The target is a Fic family protein from Bacteroidota.

Target sequence: MLLARAEGSGERFYSMSSQILEERKQYYDVLQKVQHSSNDITEWLNWFLHCLKNAILATENTTQQILRKAEFWKLHEKTTINERQRKVLNLLFDNFKGKLQSSKWAKINKSSSDTALRDIKDLVEKGILKQTNEGGRSVNYELVDFKLN

Starting minibinder sequence: MTQEQKEQVARNQKMNKAMMAFIAKVEAWIEENKGKGITMASLEAFQASQPEKMTLRGIADKILDNMKFFKKHKKDVAAQ

Modelled complex:
């Protein structure tokens, strides 16, 4: 017994909550079915425990992301950061997909490529972003690691 | 983050640890009772016998509550 319903458009975290809700509904369905045919629930129970553990771990990961985001803005509360930069930095903490490139920056902010590069380089100079692998095709950026202290 | 939000995060972390510990107890119980029949009735009895006063259904409910909280909270921690 395994049933997972693909969630519409949403975050991975949101789709896991829908999965837990569906498995709870399945809990009641399994109870009804077992009372009429078989009493052994081992296979379902192992699956249910697996789902619960994965959801708890996802919640822990989300908690750490929220704490990192809060510490980031506390660390940089006196740093001059414009609205375009704030928008992308917040997305990097939330659920940014793929690598950050100037083209994605420009698309997100609906700005020119030149403006995106200036915004990015400003954050690199301020120690907030860094270039990663310089491959040949495009330049990727990521947040500079930071820790409490 | 508000003080209330910080306190909720701490409670969630503590609760997550307790829930994982209880799940581990259920896993150990399954292993100890393989071959003796694991039924909804025996699961209910095992849960009731444990000092934690927890059920797997209650854990699922708390996970759903936590996910709703973090979904809302993630939106609230927008750029300052």
């Amino acid at each position: 017994m395994l049933l997972a319903r693909a969630e519409g458009s949403g975050e991975r975290f949101y789709s896991m909550s829908s999965q837990i809700l569906e498995e709870r509904k399945q809990y009641y369905d399994v109870l009804q079915k077992v009372q009429h045919s078989s009493n052994d629930i081992t296979e379902w129970l192992n699956w249910f425990l697996h789902c619960l553990k994965n959801a708890i771990l996802a919640t822990e990961n989300t908690t750490q992301q929220i704490l990192r985001k809060a510490e980031f803005w506390k660390l940089h509360e006196k740093t001059t950061i414009n609205e375009r930069q704030r928008k992308v930095l917040n997305l990097l903490f939330d659920n940014f997909k793929g690598k950050l490139q100037s083209s994605k920056w420009a698309k997100i902010n609906k700005s020119s490529s030149d403006t995106a590069l200036r915004d990015i380089k400003d954050l690199v100079e301020k120690g907030i972003l860094k270039q990663t692998n310089e491959g040949g095709r495009s330049v990727n950026y990521e947040l500079v690691d930071f820790k409490l202290n | 983050m508000t003080q209330e939000q910080k306190e909720q995060v701490a409670r969630n972390q503590k609760m997550n640890k307790a829930m994982m510990a209880f799940i581990a107890k259920v896993e150990a119980w399954i292993e100890e009772n393989k071959g003796k029949g694991i039924t909804m009735a025996s699961l209910e009895a095992f849960q009731a016998s444990q000092p934690e006063k927890m059920t797997l259904r209650g854990i699922a409910d708390k996970i759903l509550d936590n996910m709703k909280f973090f979904k809302k909270h993630k939106k609230d921690v927008a750029a300052q």

All structures and binding outcomes here are computed predictions, and none comes from an experiment.

The first variant carries Gln13Met and Ile59Leu. Binder Gln13, in helix 1, rests on target Thr63, and binder Ile59, in helix 3, on target Leu52. If these swaps are introduced, binding is predicted to stay about the same. Met13 keeps Thr63 and also reaches target Leu67, while Leu59 has no lasting partner. A small gain may offset a small loss. The starting sequence remains the working design.

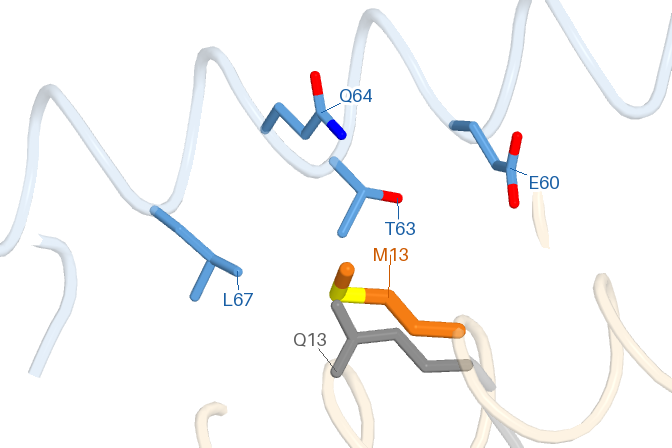
Gln13Met beside target Glu60, Thr63, Gln64 and Leu67, with the old side chain gray, the new one orange and target residues blue. Here and below, any dashes link polar atoms that lie close in one sampled model; a bond that most other predictions lack is treated as absent in the text.

The next swap is Lys74Asn in helix 3, where the lysine only grazes target Gln65 and Asp94. If it is made, predicted binding is comparable. Asn74 lies against target Ile66 and hydrogen-bonds to target Lys69. The binder's C-terminal end gains contacts with target Ala70 and Asn90, but binder Gln13 and Phe70 lose target Thr63 and Thr62 respectively, which may even things out. The swap is not kept.

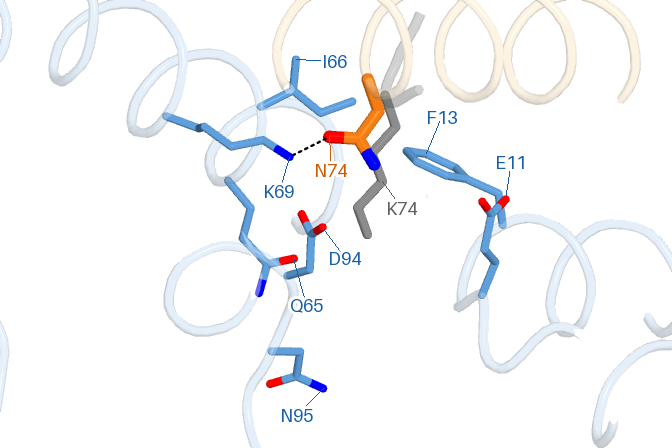
Lys74Asn with nearby target residues, including Gln65, Ile66, Lys69 and Asp94.

Phe70Leu changes a helix 3 residue that sits among target Phe13, Thr59, Thr62, Thr63 and Ile66. Predicted binding after this swap is stronger. Leu70 touches the same residues, so the contacts alone do not explain the gain. Plausibly, a smaller, branched hydrocarbon fits this pocket more comfortably than a rigid ring. Elsewhere, binder Thr39 meets target Ser38, and binder Glu27 loses its packing against target Lys53. Phe70Leu enters the working design.

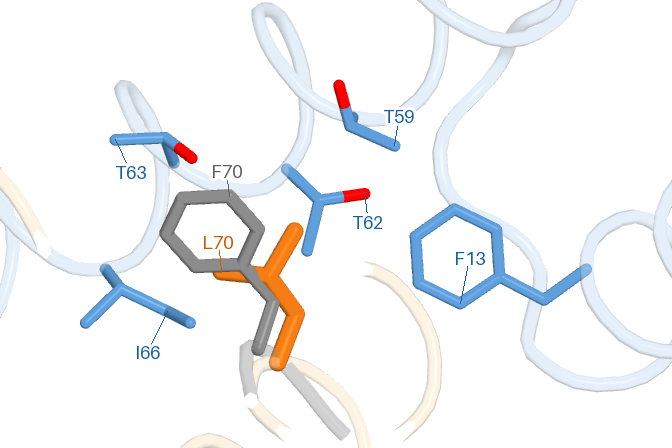
Phe70Leu among target Phe13, Thr59, Thr62, Thr63 and Ile66.

Ile23Met and Ala78Asp come together. Binder Ile23, in helix 1, touches target Leu49 and Lys53, while Ala78, at the end of helix 3, hardly reaches target Lys69. Edited this way, the binder is expected to bind more strongly. Met23 adds target Leu52 to the isoleucine's contacts. Asp78 forms a salt bridge with Lys69 and a backbone hydrogen bond to target Asn90, although it sits near the like charge of target Asp94. Longer hydrophobic reach and the new charge pair could each help, but neither swap is tested alone. Both are carried forward.

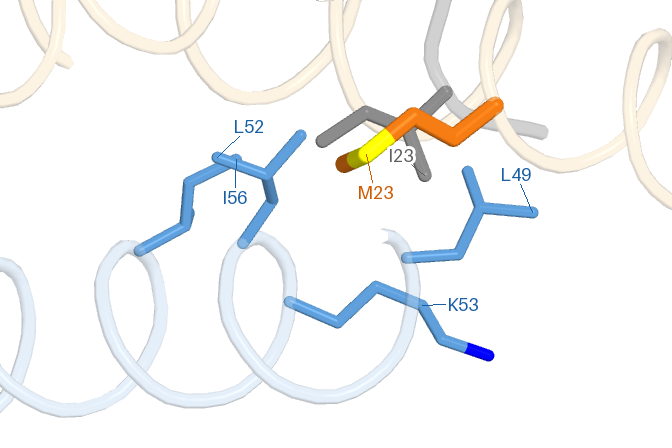
Ile23Met against target Leu49, Leu52, Lys53 and Ile56.

Another variant pairs Glu27Lys in helix 1 with Gln47Arg in helix 2. The glutamate makes a salt bridge with target Lys53, and the glutamine brushes target Tyr27. For this pair, the prediction is binding much like that of the working design. Lys27 gives up the bridge and hydrogen-bonds to target Asn46, and Arg47 finds no stable contact. The bridge seems dispensable, or else the new bond makes up for it. Neither swap is kept.

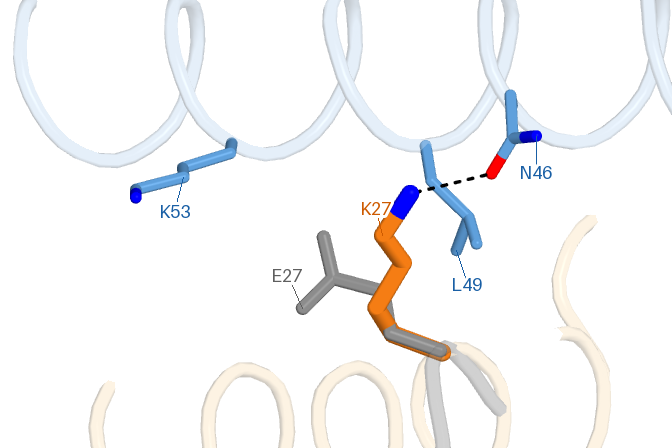
Glu27Lys near target Asn46, Leu49 and Lys53.

Lys74Glu and Val77Leu both fall in helix 3. In the working design, Lys74 now touches target Ile66, pairs with target Asp94 and lies near the like charge of target Lys69. Binder Val77 rests on target Lys69 and Ala70. With these swaps, the modelled grip is about the same. Glu74 forms salt bridges with target Arg12 and Lys69 but sits close to Asp94, so it may simply trade one repulsion for another. Leu77 keeps the valine's partners. The working design is unchanged.

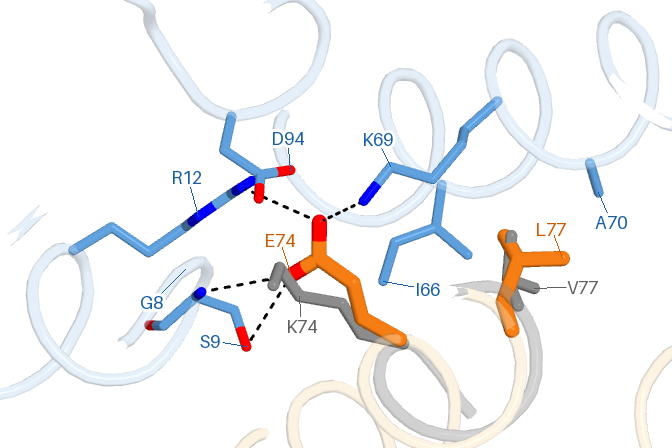
Lys74Glu and Val77Leu with target residues including Arg12, Ile66, Lys69, Ala70 and Asp94.

Leu70Gly returns to the helix 3 position surrounded by target Phe13, Thr59, Thr62, Thr63 and Ile66. If it is introduced, binding is predicted to weaken. Gly70 makes only faint contact with Phe13 and Ile66, and binder Asn66 loses its hydrogen bond to Thr59. The likely cost is an empty pocket, perhaps compounded by glycine's tendency to loosen helices. Leu70 stays.

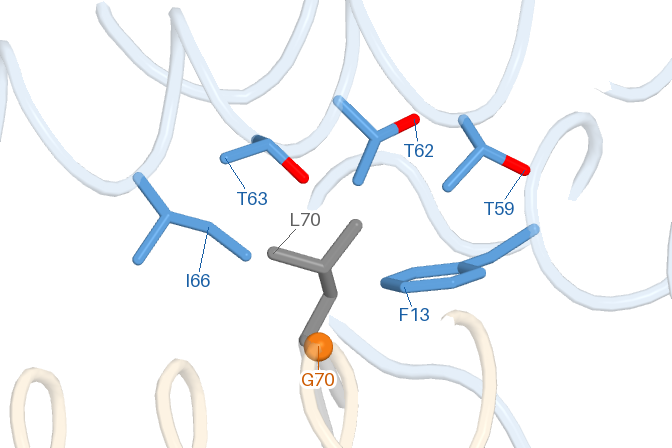
Leu70Gly among target Phe13, Thr59, Thr62, Thr63 and Ile66.

Gly37Lys sits in the loop between binder helices 1 and 2, where the glycine just skims target Asp40. If this swap is made, binding is expected to be comparable. Lys37 lies along target Ser38 and Asp40 and hydrogen-bonds to the Ser38 backbone. However, binder Ile38 loses its backbone hydrogen bond to Asp40, so the loop appears to exchange one bond for another. The swap is set aside.

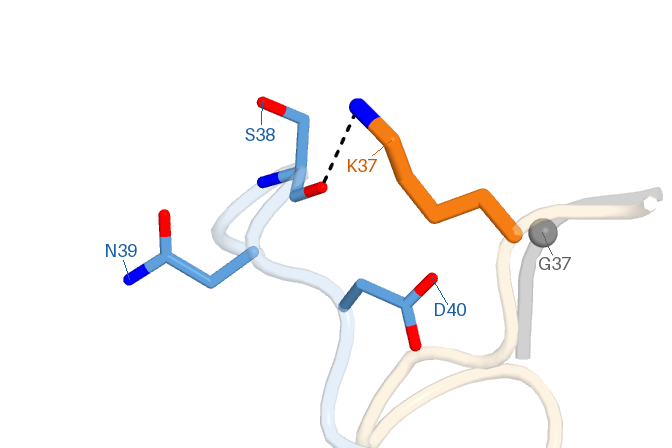
Gly37Lys beside target Ser38, Asn39 and Asp40.

Asp61Thr replaces a helix 3 residue that forms a salt bridge with target Arg24. Computed binding after the swap is essentially the same. Thr61 hydrogen-bonds to that arginine, which suggests that a neutral polar partner serves about as well here as a charged one. The working design retains Asp61.

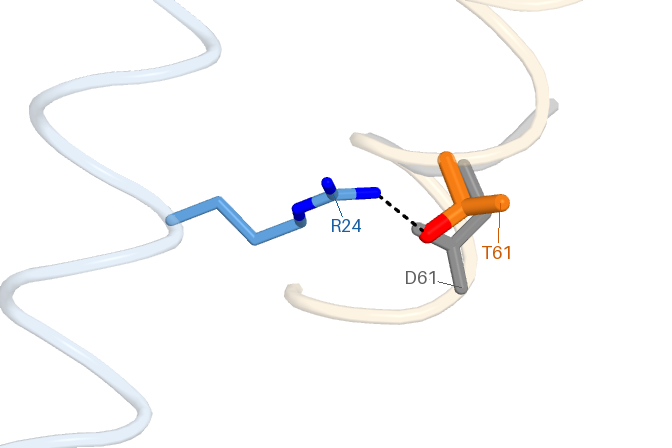
Asp61Thr facing target Arg24.

Glu44Ile alters helix 2, where the glutamate hydrogen-bonds to target Tyr27 and touches target Leu31. So edited, the binder is predicted to bind about as strongly as before. Ile44 keeps the Leu31 contact but cannot make the hydrogen bond, so that bond probably contributes little. The swap is not adopted.

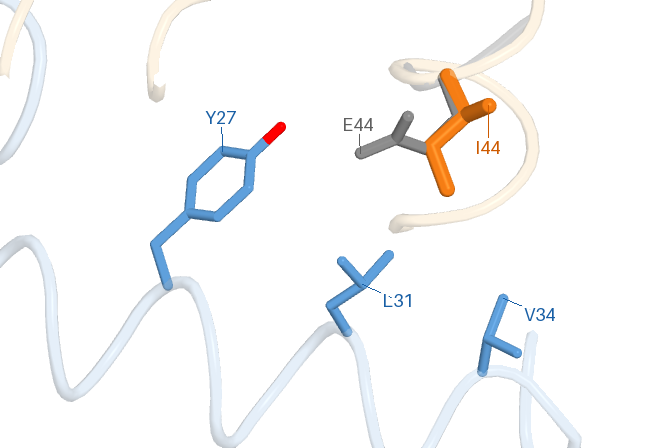
Glu44Ile near target Tyr27, Leu31 and Val34.

Leu70His again changes the binder residue that contacts target Phe13, Thr59, Thr62, Thr63 and Ile66. For this swap, the prediction is looser binding. His70 keeps all those neighbours and even hydrogen-bonds to Thr63 and the Thr59 backbone, while binder Asn66 and Lys71 lose their hydrogen bonds to target Thr59 and Tyr14. Burying a polar ring probably costs more in lost hydration than the new bonds repay. Taken with phenylalanine and glycine, this suggests a pocket best filled by a medium-sized nonpolar side chain. Leu70 is retained.

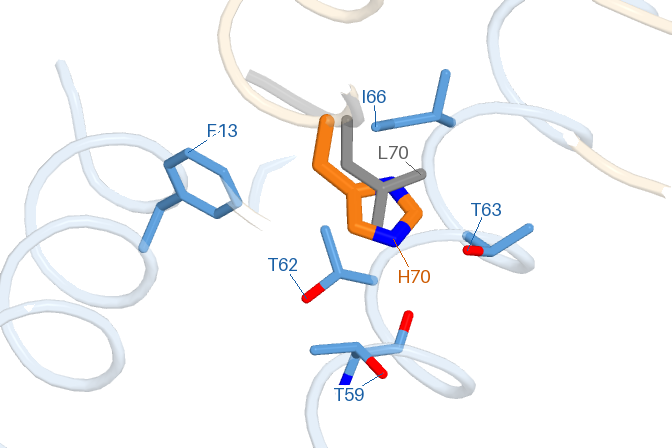
Leu70His among target Phe13, Thr59, Thr62, Thr63 and Ile66.

Lys74Asn is tried again, now on a working design with Met23, Leu70 and Asp78. Here the lysine touches target Ile66, bridges to target Asp94 and sits near target Lys69. With this swap, the binder is predicted to grip the target better. Asn74 keeps Ile66 and hydrogen-bonds to both Lys69 and Asp94. A neutral amide can donate and accept hydrogen bonds, so it probably suits these opposite charges better than lysine or glutamate, each of which repels one of them. In the starting design, Lys74 shows no close approach to Lys69 and its replacement makes no bond to Asp94, which may be why the same swap is neutral there. Lys74Asn joins the working design.

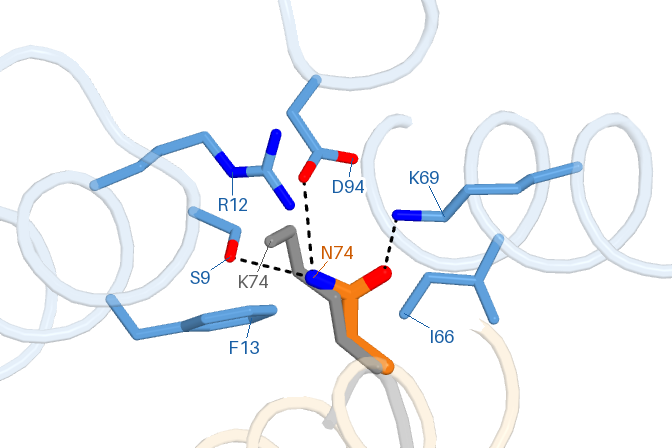
Lys74Asn with target residues including Arg12, Ile66, Lys69 and Asp94.

Glu44Ser revisits helix 2, where the glutamate now only brushes target Leu31. If it is introduced, predicted binding stays about the same. Ser44 has no persistent contact, and binder Met40 loses touch with target Trp44. As with isoleucine, the result suggests that position 44 is peripheral. The swap is not kept.

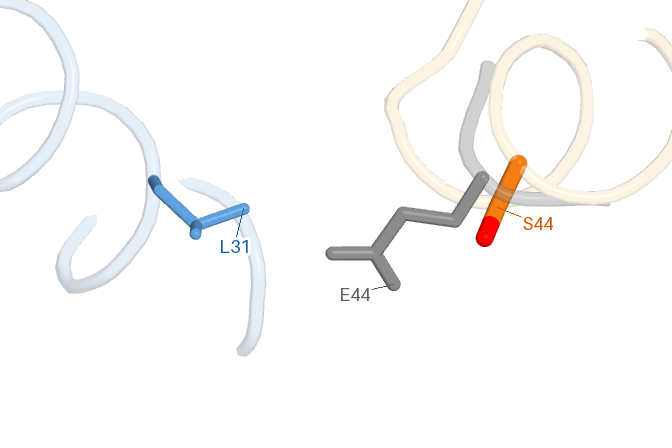
Glu44Ser near target Leu31.

Gly37Lys is repeated on the current working design, whose loop glycine still makes only slight contact with target Asp40. If it is made, binding is again expected to be comparable. Lys37 touches Asp40 and hydrogen-bonds to the backbone of target Ser38, while binder Ile38 once more loses its backbone bond to Asp40. The changes apparently cancel, and Gly37 stays.

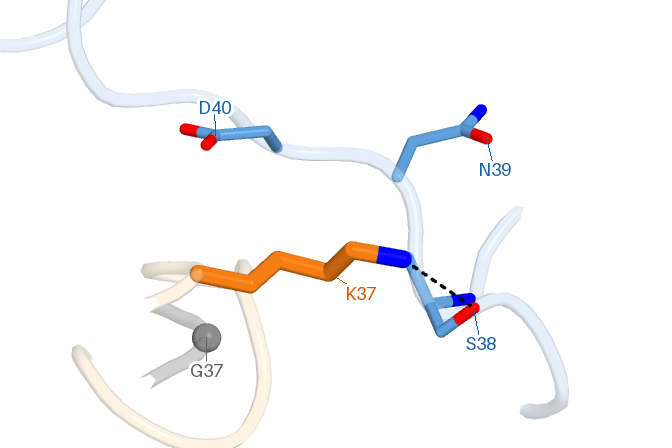
Gly37Lys alongside target Ser38, Asn39 and Asp40.

Leu56His falls early in helix 3, where the leucine lies against target Phe48, Leu49 and Leu52. Modelled binding after the swap is about the same. His56 keeps Phe48 and exchanges the leucines for target Trp44, while binder Ile59 picks up Leu52. Aromatic contacts and this cover from a neighbour may compensate for the lost packing. The working design keeps Leu56.

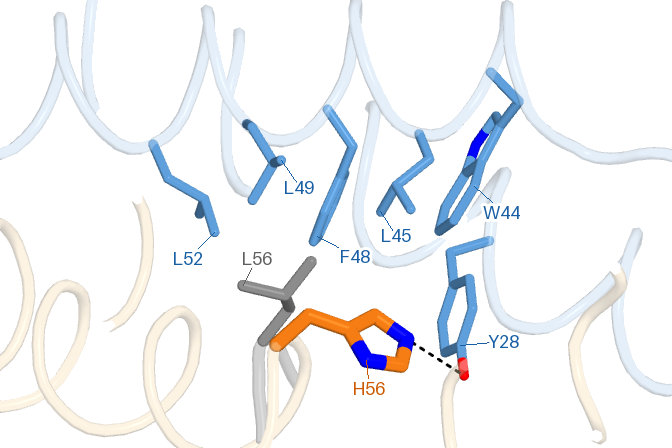
Leu56His with target residues including Trp44, Phe48, Leu49 and Leu52.

Met20Leu changes a helix 1 residue that spans target Lys53 and Ile56. Edited this way, the binder is expected to bind just about as strongly. Leu20 touches only Ile56, suggesting that the methionine's extra reach to Lys53 matters little. The swap is not carried forward.

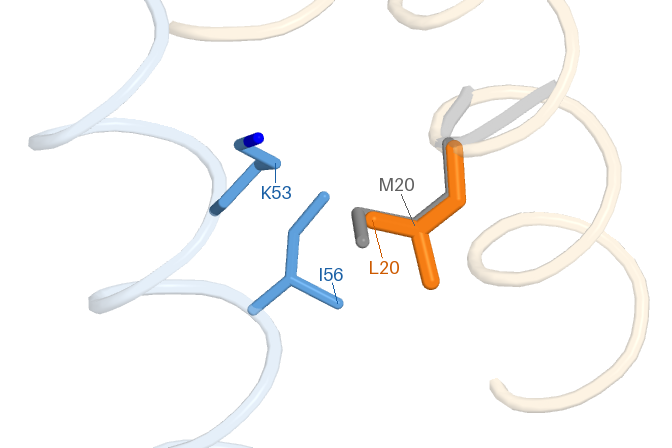
Met20Leu beside target Lys53 and Ile56.

Ile30Arg in helix 1 is combined with Met67Arg in helix 3. The isoleucine rests on target Leu45, and the methionine on target Met16, Ser17, Ile20 and Thr59. For this variant, predicted binding is much like the working design's. Arg30 keeps Leu45 and hydrogen-bonds to target Asn46. Arg67 lies along target Ser17 and Ser18 and hydrogen-bonds to the latter. Arginine may be tolerated because its long stem can pack while its charged tip reaches a polar partner. Neither swap is kept.

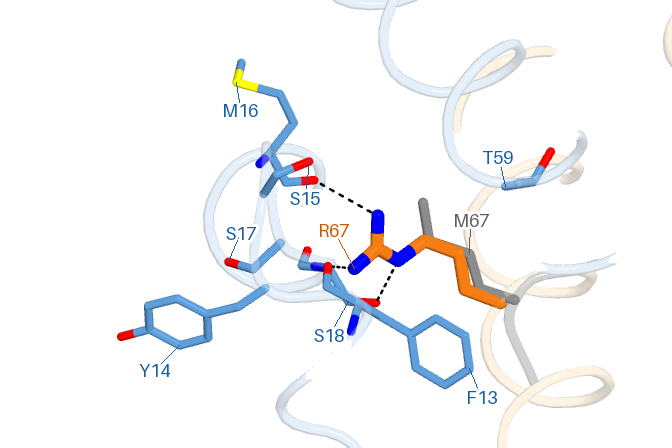
Met67Arg with target residues including Met16, Ser17, Ser18 and Thr59.

The best design overall carries Ile23Met, Phe70Leu, Lys74Asn and Ala78Asp. It is predicted to bind far better than the starting design, and its interface is modelled with confidence.

Final sequence: MTQEQKEQVARNQKMNKAMMAFMAKVEAWIEENKGKGITMASLEAFQASQPEKMTLRGIADKILDNMKFLKKHNKDVDAQ

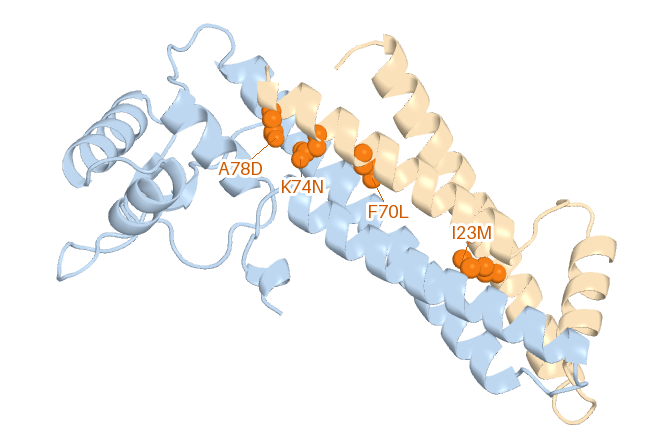
The whole final complex, with the target pale blue, the binder pale orange and side chains that differ from the start as orange spheres.

The predictions favor a binder that lays a broad hydrophobic face across this target's helices. In binder helix 1, Met19, Met20, Met23, Val26 and Ile30 cover the target strip from Leu45 to Ile56. In helix 2, Met40 nestles among target residues including Tyr27, Leu31 and Trp44, while nearby binder Ile38 pairs its backbone with that of target Ile41. In helix 3, Leu56 and Ile63 meet target Leu52, and Leu64 and Met67 meet target Ser17 and Ile20.

The clearest predicted preferences lie further along helix 3. Binder position 70 favors leucine over phenylalanine, and glycine and histidine are best avoided there. Position 74 favors a neutral amide when it can reach both target Lys69 and Asp94, since a charge of either sign meets a like charge. Methionine at 23 and aspartate at 78 are favored as a pair, with their separate shares unknown. The swaps tried at binder positions 13, 20, 27, 30, 37, 44, 47, 56, 59, 61, 67 and 77, several only in pairs, leave predicted binding about level. Added hydrogen bonds are not enough on their own: the predictions favor nonpolar filling of the pocket by target Phe13, with polar groups matched to the charges beyond it.